Shaping a minibinder against a DUF7143 domain-containing protein

Target, from Puccinia graminis f. sp. tritici: MPSQKLISLFLILTLQFSANIVRCQAPCYLSSSFPLPRDVIAPPEVTCDNTNIFANIPDVIFNGLRFSQINFQTSGVAQGLTPLGYAIATFSAGNQNPEFIQTAGKLYTAVNAALRSRGERDILKQLKVVDFFIASQNDAIKGPDGKSGQLRNLKKVRKNCSKANCTGLELKTIKLKIKELETV

Starting binder, 66 residues: MKDKDKDKDEDKDEKKAMIMLIFMELMKKARKAARKESKKNGDPHADIPLQQAVQKIMAEFMKLLR

The two are predicted to dock like this:
Amino acid sequence: MPSQKLISLFLILTLQFSANIVRCQAPCYLSSSFPLPRDVIAPPEVTCDNTNIFANIPDVIFNGLRFSQINFQTSGVAQGLTPLGYAIATFSAGNQNPEFIQTAGKLYTAVNAALRSRGERDILKQLKVVDFFIASQNDAIKGPDGKSGQLRNLKKVRKNCSKANCTGLELKTIKLKIKELETV
Amino acid sequence: MKDKDKDKDEDKDEKKAMIMLIFMELMKKARKAARKESKKNGDPHADIPLQQAVQKIMAEFMKLLR
């Protein structure tokens, strides 16, 4: 009976097609213009709304926090801070609720991916410094267990400062913190 | 020589950065003490205004030290 073989083949093909469609659906904040680097994560749990933040990226939301509320451009640079100065003031561990810093990290990871998916490079250079600083503070919240991650992410902040308008003071502050972490 | 001027500027920035780190530690301790006092007085939400105040103070301090 050829109908059973055809039905089985059709069911296999439709299951594969459905699975591929689900796997190919991108988060709402991504563009199809550029592929993401392999090591860049696009968090699926981050949602979008109708307002744009920059570079035609919709505002993103996670755990009731909007990126527009913690946007380094509008809340930092527009207020006379550098991107890193804003990050230090806003996301330093011990000065903020740990859940806030964790949520901020998720939103910044999403916007990082959104910028890369659009081939945007100028905002990305500045955002990366904020993103890596937040990651270092999420590592610091873990206490001693997070020390190696904190060190790694602060070294990324140091490396990217030349492209992100860090001041000499900000860079020296990061260097001193790196030195402190290395001297145990 | 320009290297000498660069070294002097790095020393000035290092002193300011040490002051920044000390100030951050003091603000952290002050927040912790205020949170303990708020819990003792039965106001568990007093910590949120302090966190916002710390962010604002740190932002102004970062602008001052630029």
């Amino acid at each position: 009976m050829p109908s059973q073989k055809l039905i089985s083949l059709f069911l296999i093909l439709t299951l594969q097609f459905s699975a591929n469609i689900v796997r190919c659906q991108a988060p709402c904040y991504l563009s199809s213009s550029f592929p993401l680097p392999r090591d860049v994560i696009a968090p699926p749990e981050v949602t979008c709304d109708n307002t744009n933040i920059f570079a035609n990226i919709p505002d993103v939301i996670f755990n009731g926090l909007r990126f527009s509320q913690i946007n380094f451009q509008t809340s930092g640079v527009a207020q006379g801070l550098t991107p890193l100065g804003y990050a230090i003031a806003t996301f330093s561990a011990g000065n903020q609720n740990p859940e806030f810093i964790q949520t901020a990290g998720k939103l910044y990871t999403a916007v990082n991916a959104a910028l890369r998916s659009r081939g945007e490079r100028d905002i990305l250079k500045q955002l990366k410094v904020v993103d890596f600083f937040i990651a270092s503070q999420n590592d610091a919240i873990k206490g001693p267990d997070g020390k190696s991650g904190q060190l790694r992410n602060l070294k990324k902040v140091r490396k990217n400062c030349s492209k992100a308008n860090c001041t000499g003071l900000e860079l020296k502050t990061i260097k001193l913190k790196i030195k402190e972490l290395e001297t145990v | 020589m320009k290297d000498k001027d660069k070294d002097k500027d790095e020393d000035k920035d290092e002193k300011k950065a040490m002051i920044m780190l000390i100030f951050m530690e003091l603000m952290k301790k002050a927040r912790k003490a205020a949170r303990k006092e708020s819990k003792k007085n039965g106001d568990p939400h007093a910590d949120i205004p302090l966190q916002q105040a710390v962010q604002k103070i740190m932002a102004e301090f970062m602008k001052l030290l630029r």

The target site comprised a stretch of helix and loop from Q79 to T90, a polar loop from S92 to N97, and T167 with the helix that follows it. All structures and binding effects described here were predicted, and none was measured in an experiment. Each mutant was made from, and compared with, the best design so far, called the template.

1. Binder position 14, in helix 1, went from E to V. The starting design could not be placed reliably on the target, so E14 had no assignable contacts. Predicted affinity was essentially unchanged. The mutant's placement was also uncertain, and the template stayed.

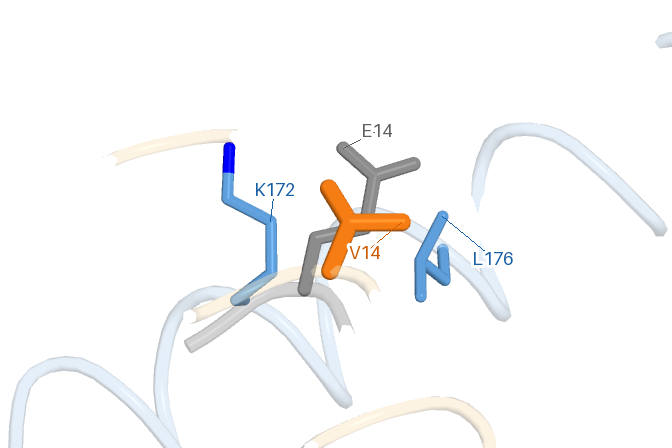
E to V at position 14 near target K172 and L176, with the old side chain gray, the new one orange and the target blue. The close-ups each come from a single predicted structure, whose polar contacts are dashed; the text counts only contacts that most of the models share.

2. Helix 2 received Q to E at position 51 and M to I at position 62, neither of which had defined partners. Predicted affinity increased greatly, and this mutant became the template. E51 now rested against target Q96, and I62 against target L81, G85 and I88. Branched isoleucine plausibly suited that nonpolar patch, but neither mutation could be credited alone.

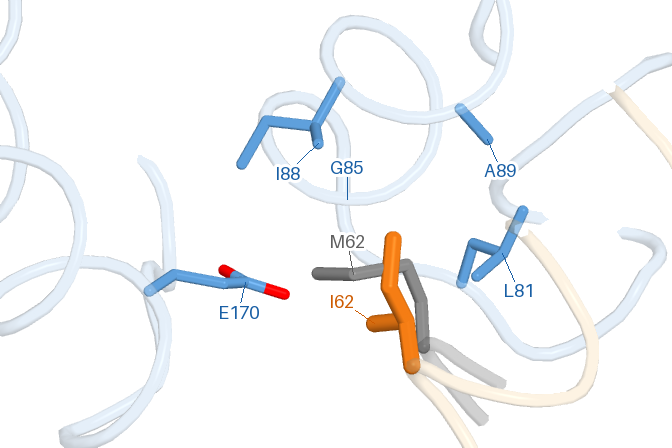
M to I at position 62, with target L81, G85, I88 and A89.

3. M to S at position 20 replaced a side chain that grazed target I88, L169 and T173. The change was computed to be strongly unfavorable and was dropped. No reliable binding arrangement remained, suggesting that small, polar serine could not cover this largely hydrophobic surface.

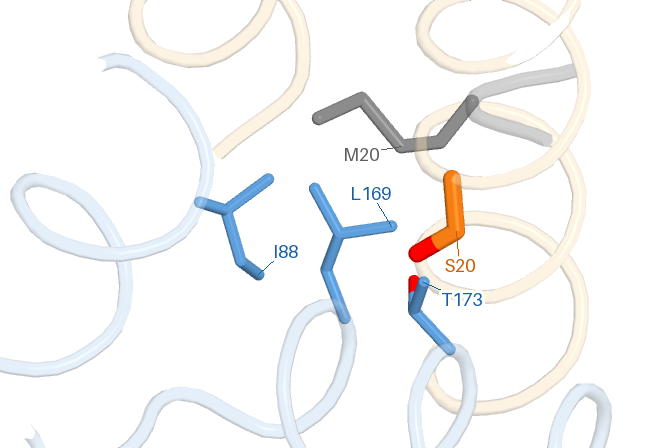
M to S at position 20, overlaid on the template's pose beside target I88, L169 and T173.

4. The same lightly touching methionine was changed again, M to L at position 20. Predicted affinity increased, making this the template. L20 packed against target L169 and T173, although binder Q55 lost contact with target A89. Leucine, nonpolar and less flexible than methionine, probably fitted more snugly.

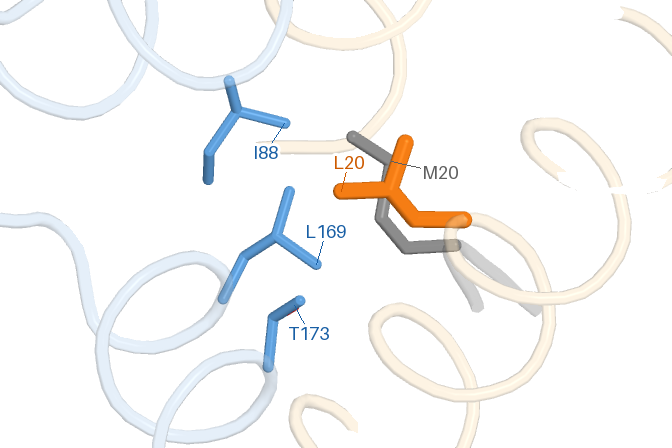
M to L at position 20, with target I88, L169 and T173.

5. M to S at position 27 shortened a residue that brushed target N95. This was computed to be unfavorable, so M27 stayed. Serine still brushed N95, leaving no clear local explanation. Farther away, binder E14 lost its salt bridge to target K172.

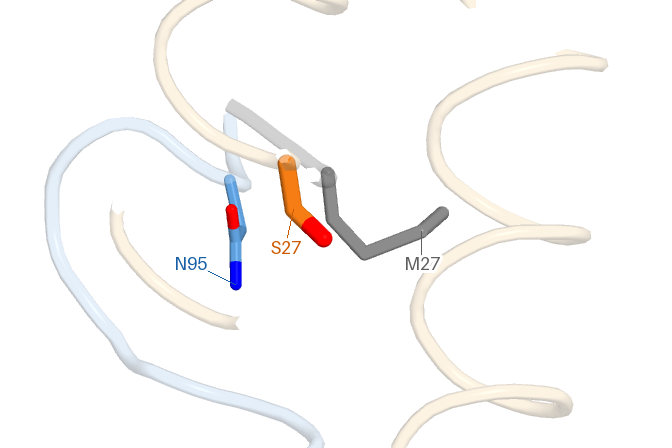
M to S at position 27, with target N95.

6. R to H at position 66 altered the binder's last residue, which hydrogen-bonded to the backbone of target G80. Predicted affinity held steady, and the template was retained. H66 lay against target T167 instead, perhaps an even trade.

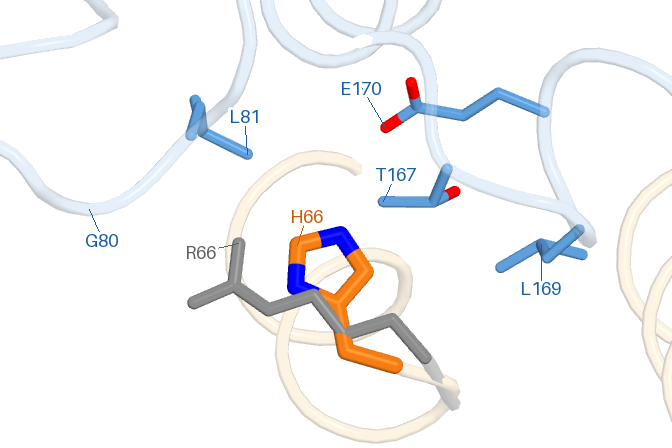
R to H at position 66, with target G80, T167 and E170.

7. R to H at position 31 replaced an arginine resting on target N95. The mutation was computed to be neutral and was not kept. H31 touched target N95 and Q96 and hydrogen-bonded to the backbone of G94, so added contacts brought no evident gain.

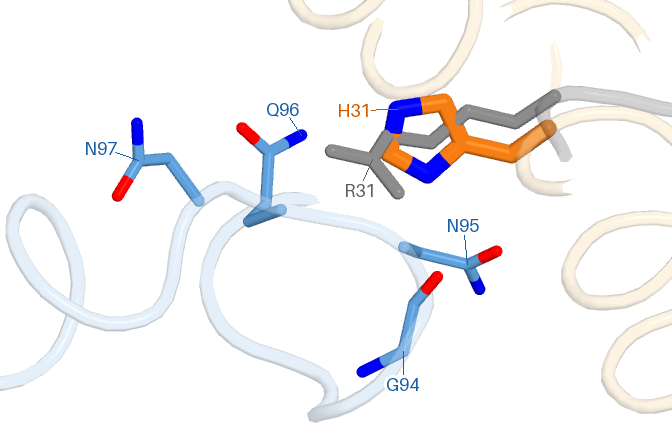
R to H at position 31, with target G94, N95 and Q96.

8. A to W at position 59 was paired with K to E at position 63. Both old residues touched target L81, and K63 also contacted target G80 and hydrogen-bonded to the Q79 backbone. Predicted affinity decreased sharply, and the pair was discarded. The binder could no longer be placed with confidence. Tryptophan may have crowded L81, or glutamate, unable to donate lysine's hydrogen bond, may have suited this edge poorly.

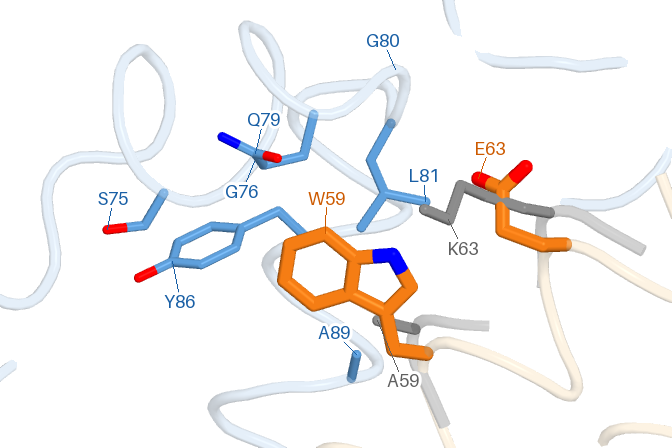
A to W at position 59 and K to E at position 63, with target Q79, G80 and L81.

9. This mutant combined L to Y at position 20 with E to A at position 51. L20 had touched target L169 and T173, while E51 lay along target Q96 and N97, making hydrogen bonds that involved backbone atoms. The pair was computed to be highly unfavorable and was rejected. Y20 met target I88, A51 had no lasting partner, and binder I62 lost target G85, I88 and A89. A bulky ring displacing I62, a lost grip on the loop, or both could have been responsible.

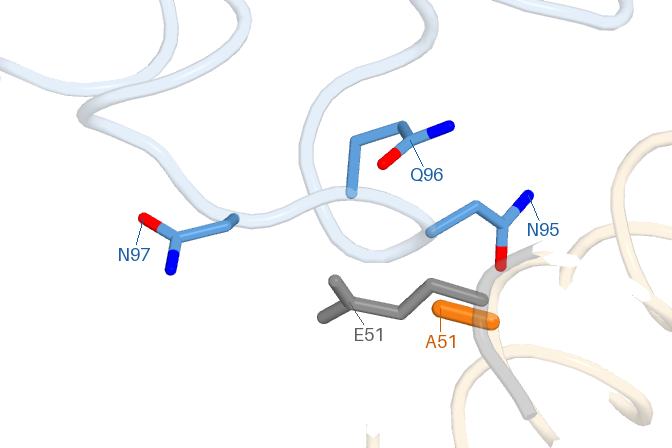
E to A at position 51, with target N95, Q96 and N97.

10. L to W at position 20 came with E to H at position 51, again replacing the partners of target L169 and T173 and of target Q96 and N97. A large decrease in predicted affinity left the template in place. W21 touched target T173 and K177 but not L169, and H51 kept Q96 but lost N97. Either loss might have mattered.

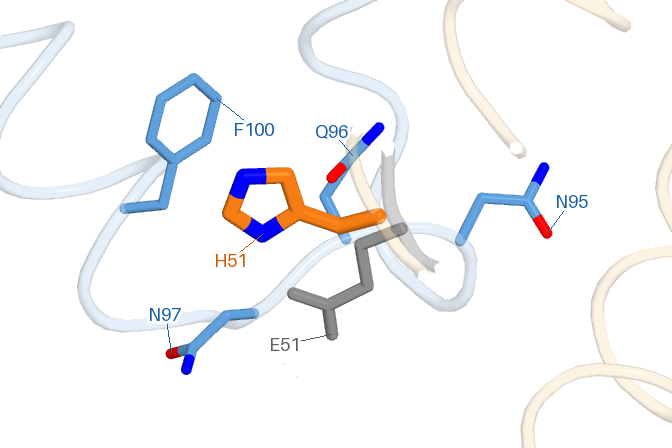
E to H at position 51, with target Q96, N97 and F100.

11. Two side chains were trimmed, E to D at position 14 and A to G at position 59. E14 had formed a salt bridge with target K172, and A59 had leaned on target L81. Predicted affinity decreased, and neither mutation was kept. D14 preserved the bridge, while G59 only skimmed target L81 and A89. Glycine may have weakened packing or the helix, but aspartate could also have contributed.

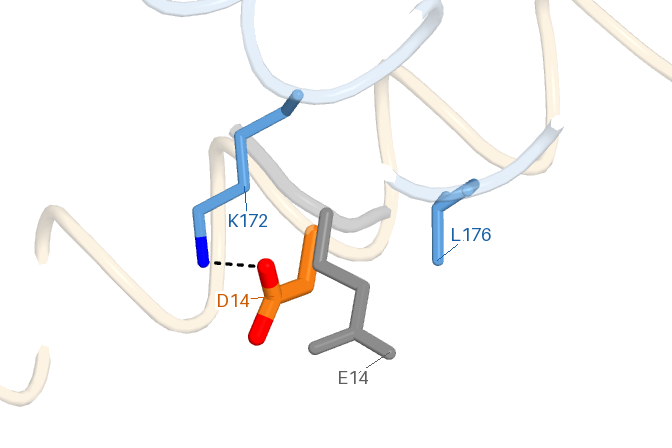
E to D at position 14, with target K172 and L176.

12. E to N at position 51 and K to S at position 63 changed the residues holding target Q96 and N97 and target Q79 to L81, respectively. The result was computed to be about neutral, so the template stood. N51 hydrogen-bonded to both loop residues, S63 just reached target L81, and binder R31 gained a hydrogen bond to target N97. Either the lysine's contacts were dispensable or the loop contacts compensated.

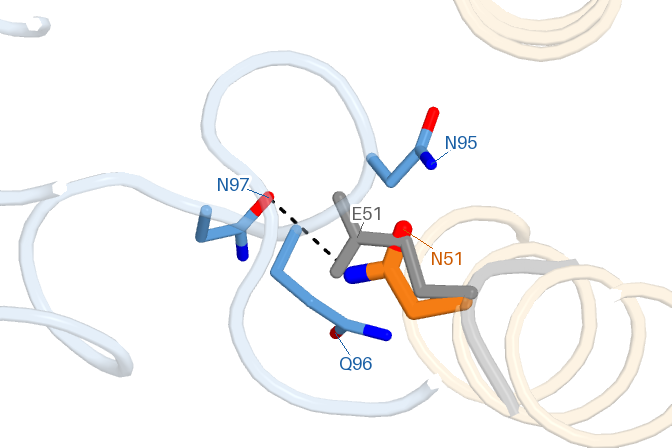
E to N at position 51, with target N95, Q96 and N97.

13. R to N at position 66 replaced the arginine hydrogen-bonded to the backbone of target G80. This was computed to be favorable and gave the new template. N66 sat against target T167 and hydrogen-bonded to it and to E170, suggesting that a short amide suited the start of that target helix. The gain came despite loss of the salt bridge between binder E14 and target K172.

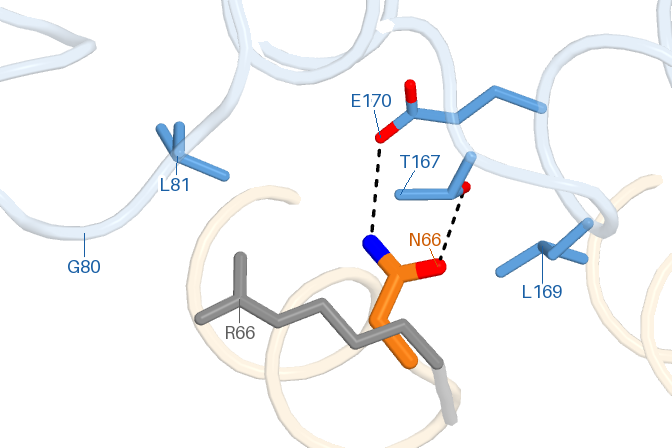
R to N at position 66, with target G80, T167 and E170.

14. Q to R at position 55 lengthened a residue that touched and hydrogen-bonded to target T90. Predicted affinity hardly moved, and Q55 remained. R55 spanned target T90, Q96 and F100 and shifted its hydrogen bond to Q96, apparently a comparable arrangement.

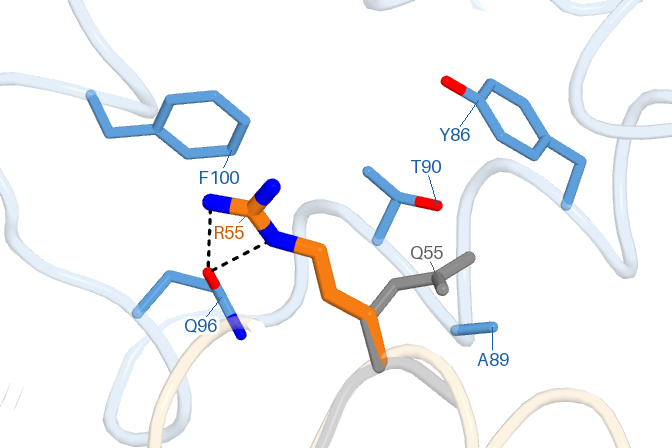
Q to R at position 55, with target T90, Q96 and F100.

15. E to D at position 14 was made alone, with E14 now simply resting against target K172. Predicted affinity decreased, so glutamate stayed. D14 restored the salt bridge, and binder L20 and R31 gained contacts with target T173 and N95, but binder K28 and E51 lost backbone hydrogen bonds to target N95 and Q96. Shorter and less suited to helices, aspartate may have shifted the binder's seating on the loop.

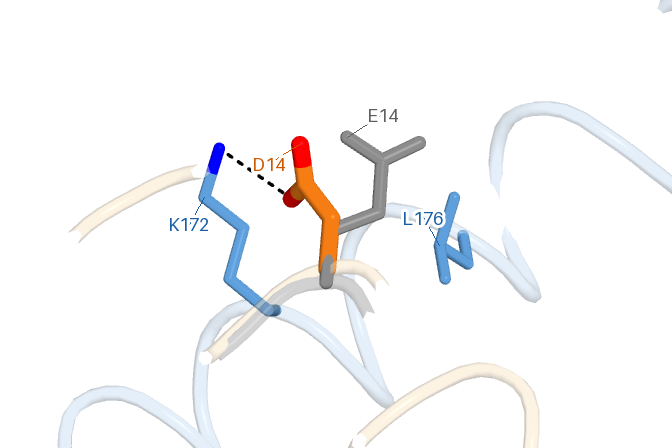
E to D at position 14, beside target K172 and L176.

16. K to Q at position 56 changed a residue with no persistent target partner. It was computed to be neutral and was not adopted. Q56 likewise found no partner, probably explaining the indifference, although binder L20 and R31 picked up contacts with target T173 and G94.

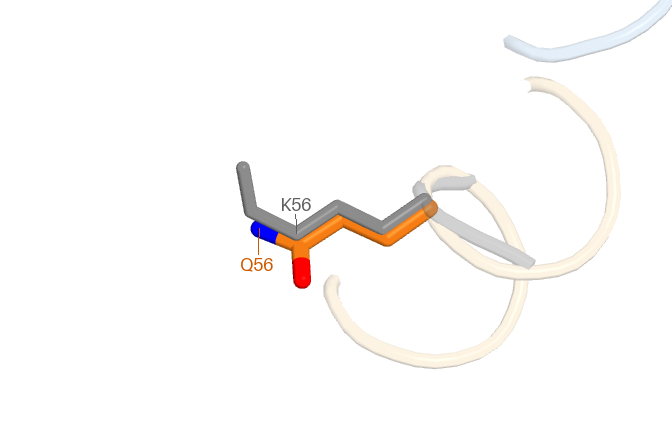
K to Q at position 56, with no target residue near enough to draw.

The best design was mutant 13, with a confidently modelled interface and far higher predicted affinity than the start. It carried M to L at position 20, Q to E at position 51, M to I at position 62 and R to N at position 66.

Final binder: MKDKDKDKDEDKDEKKAMILLIFMELMKKARKAARKESKKNGDPHADIPLEQAVQKIMAEFIKLLN

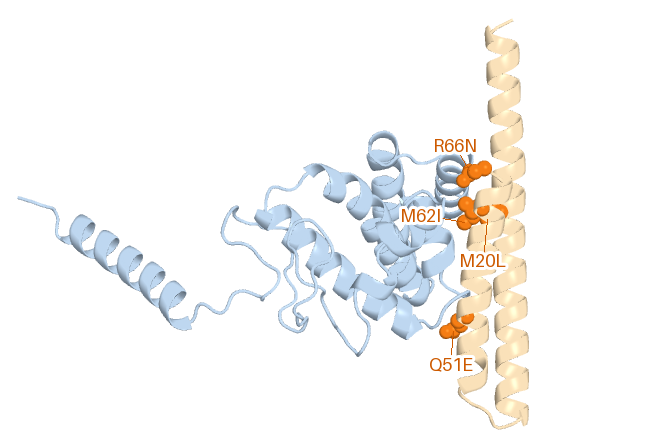
The final complex, with the target pale blue, the binder pale orange and the mutated side chains as orange spheres.

Overall, the predictions favored a nonpolar center with polar edges. Binder I62, with M24, M58 and A59, covered the target patch of L81, G85, I88 and A89, while binder A17, L21 and L65 met the target helix spanning L169 to L176. Position 20 did best with leucine, although its contacts came and went. At the edges, the favored choices were glutamate at 51 beside target Q96 and N97, with asparagine tolerated in one pairing, and asparagine at 66 beside target T167 and E170.

The predictions argued against serine at 20 or 27 and aspartate at 14. Aromatic residues at 20 or 21, alanine or histidine at 51, tryptophan or glycine at 59 and glutamate at 63 were also suspect, though tested only in pairs. An extra salt bridge or hydrogen bond did not by itself ensure higher predicted affinity.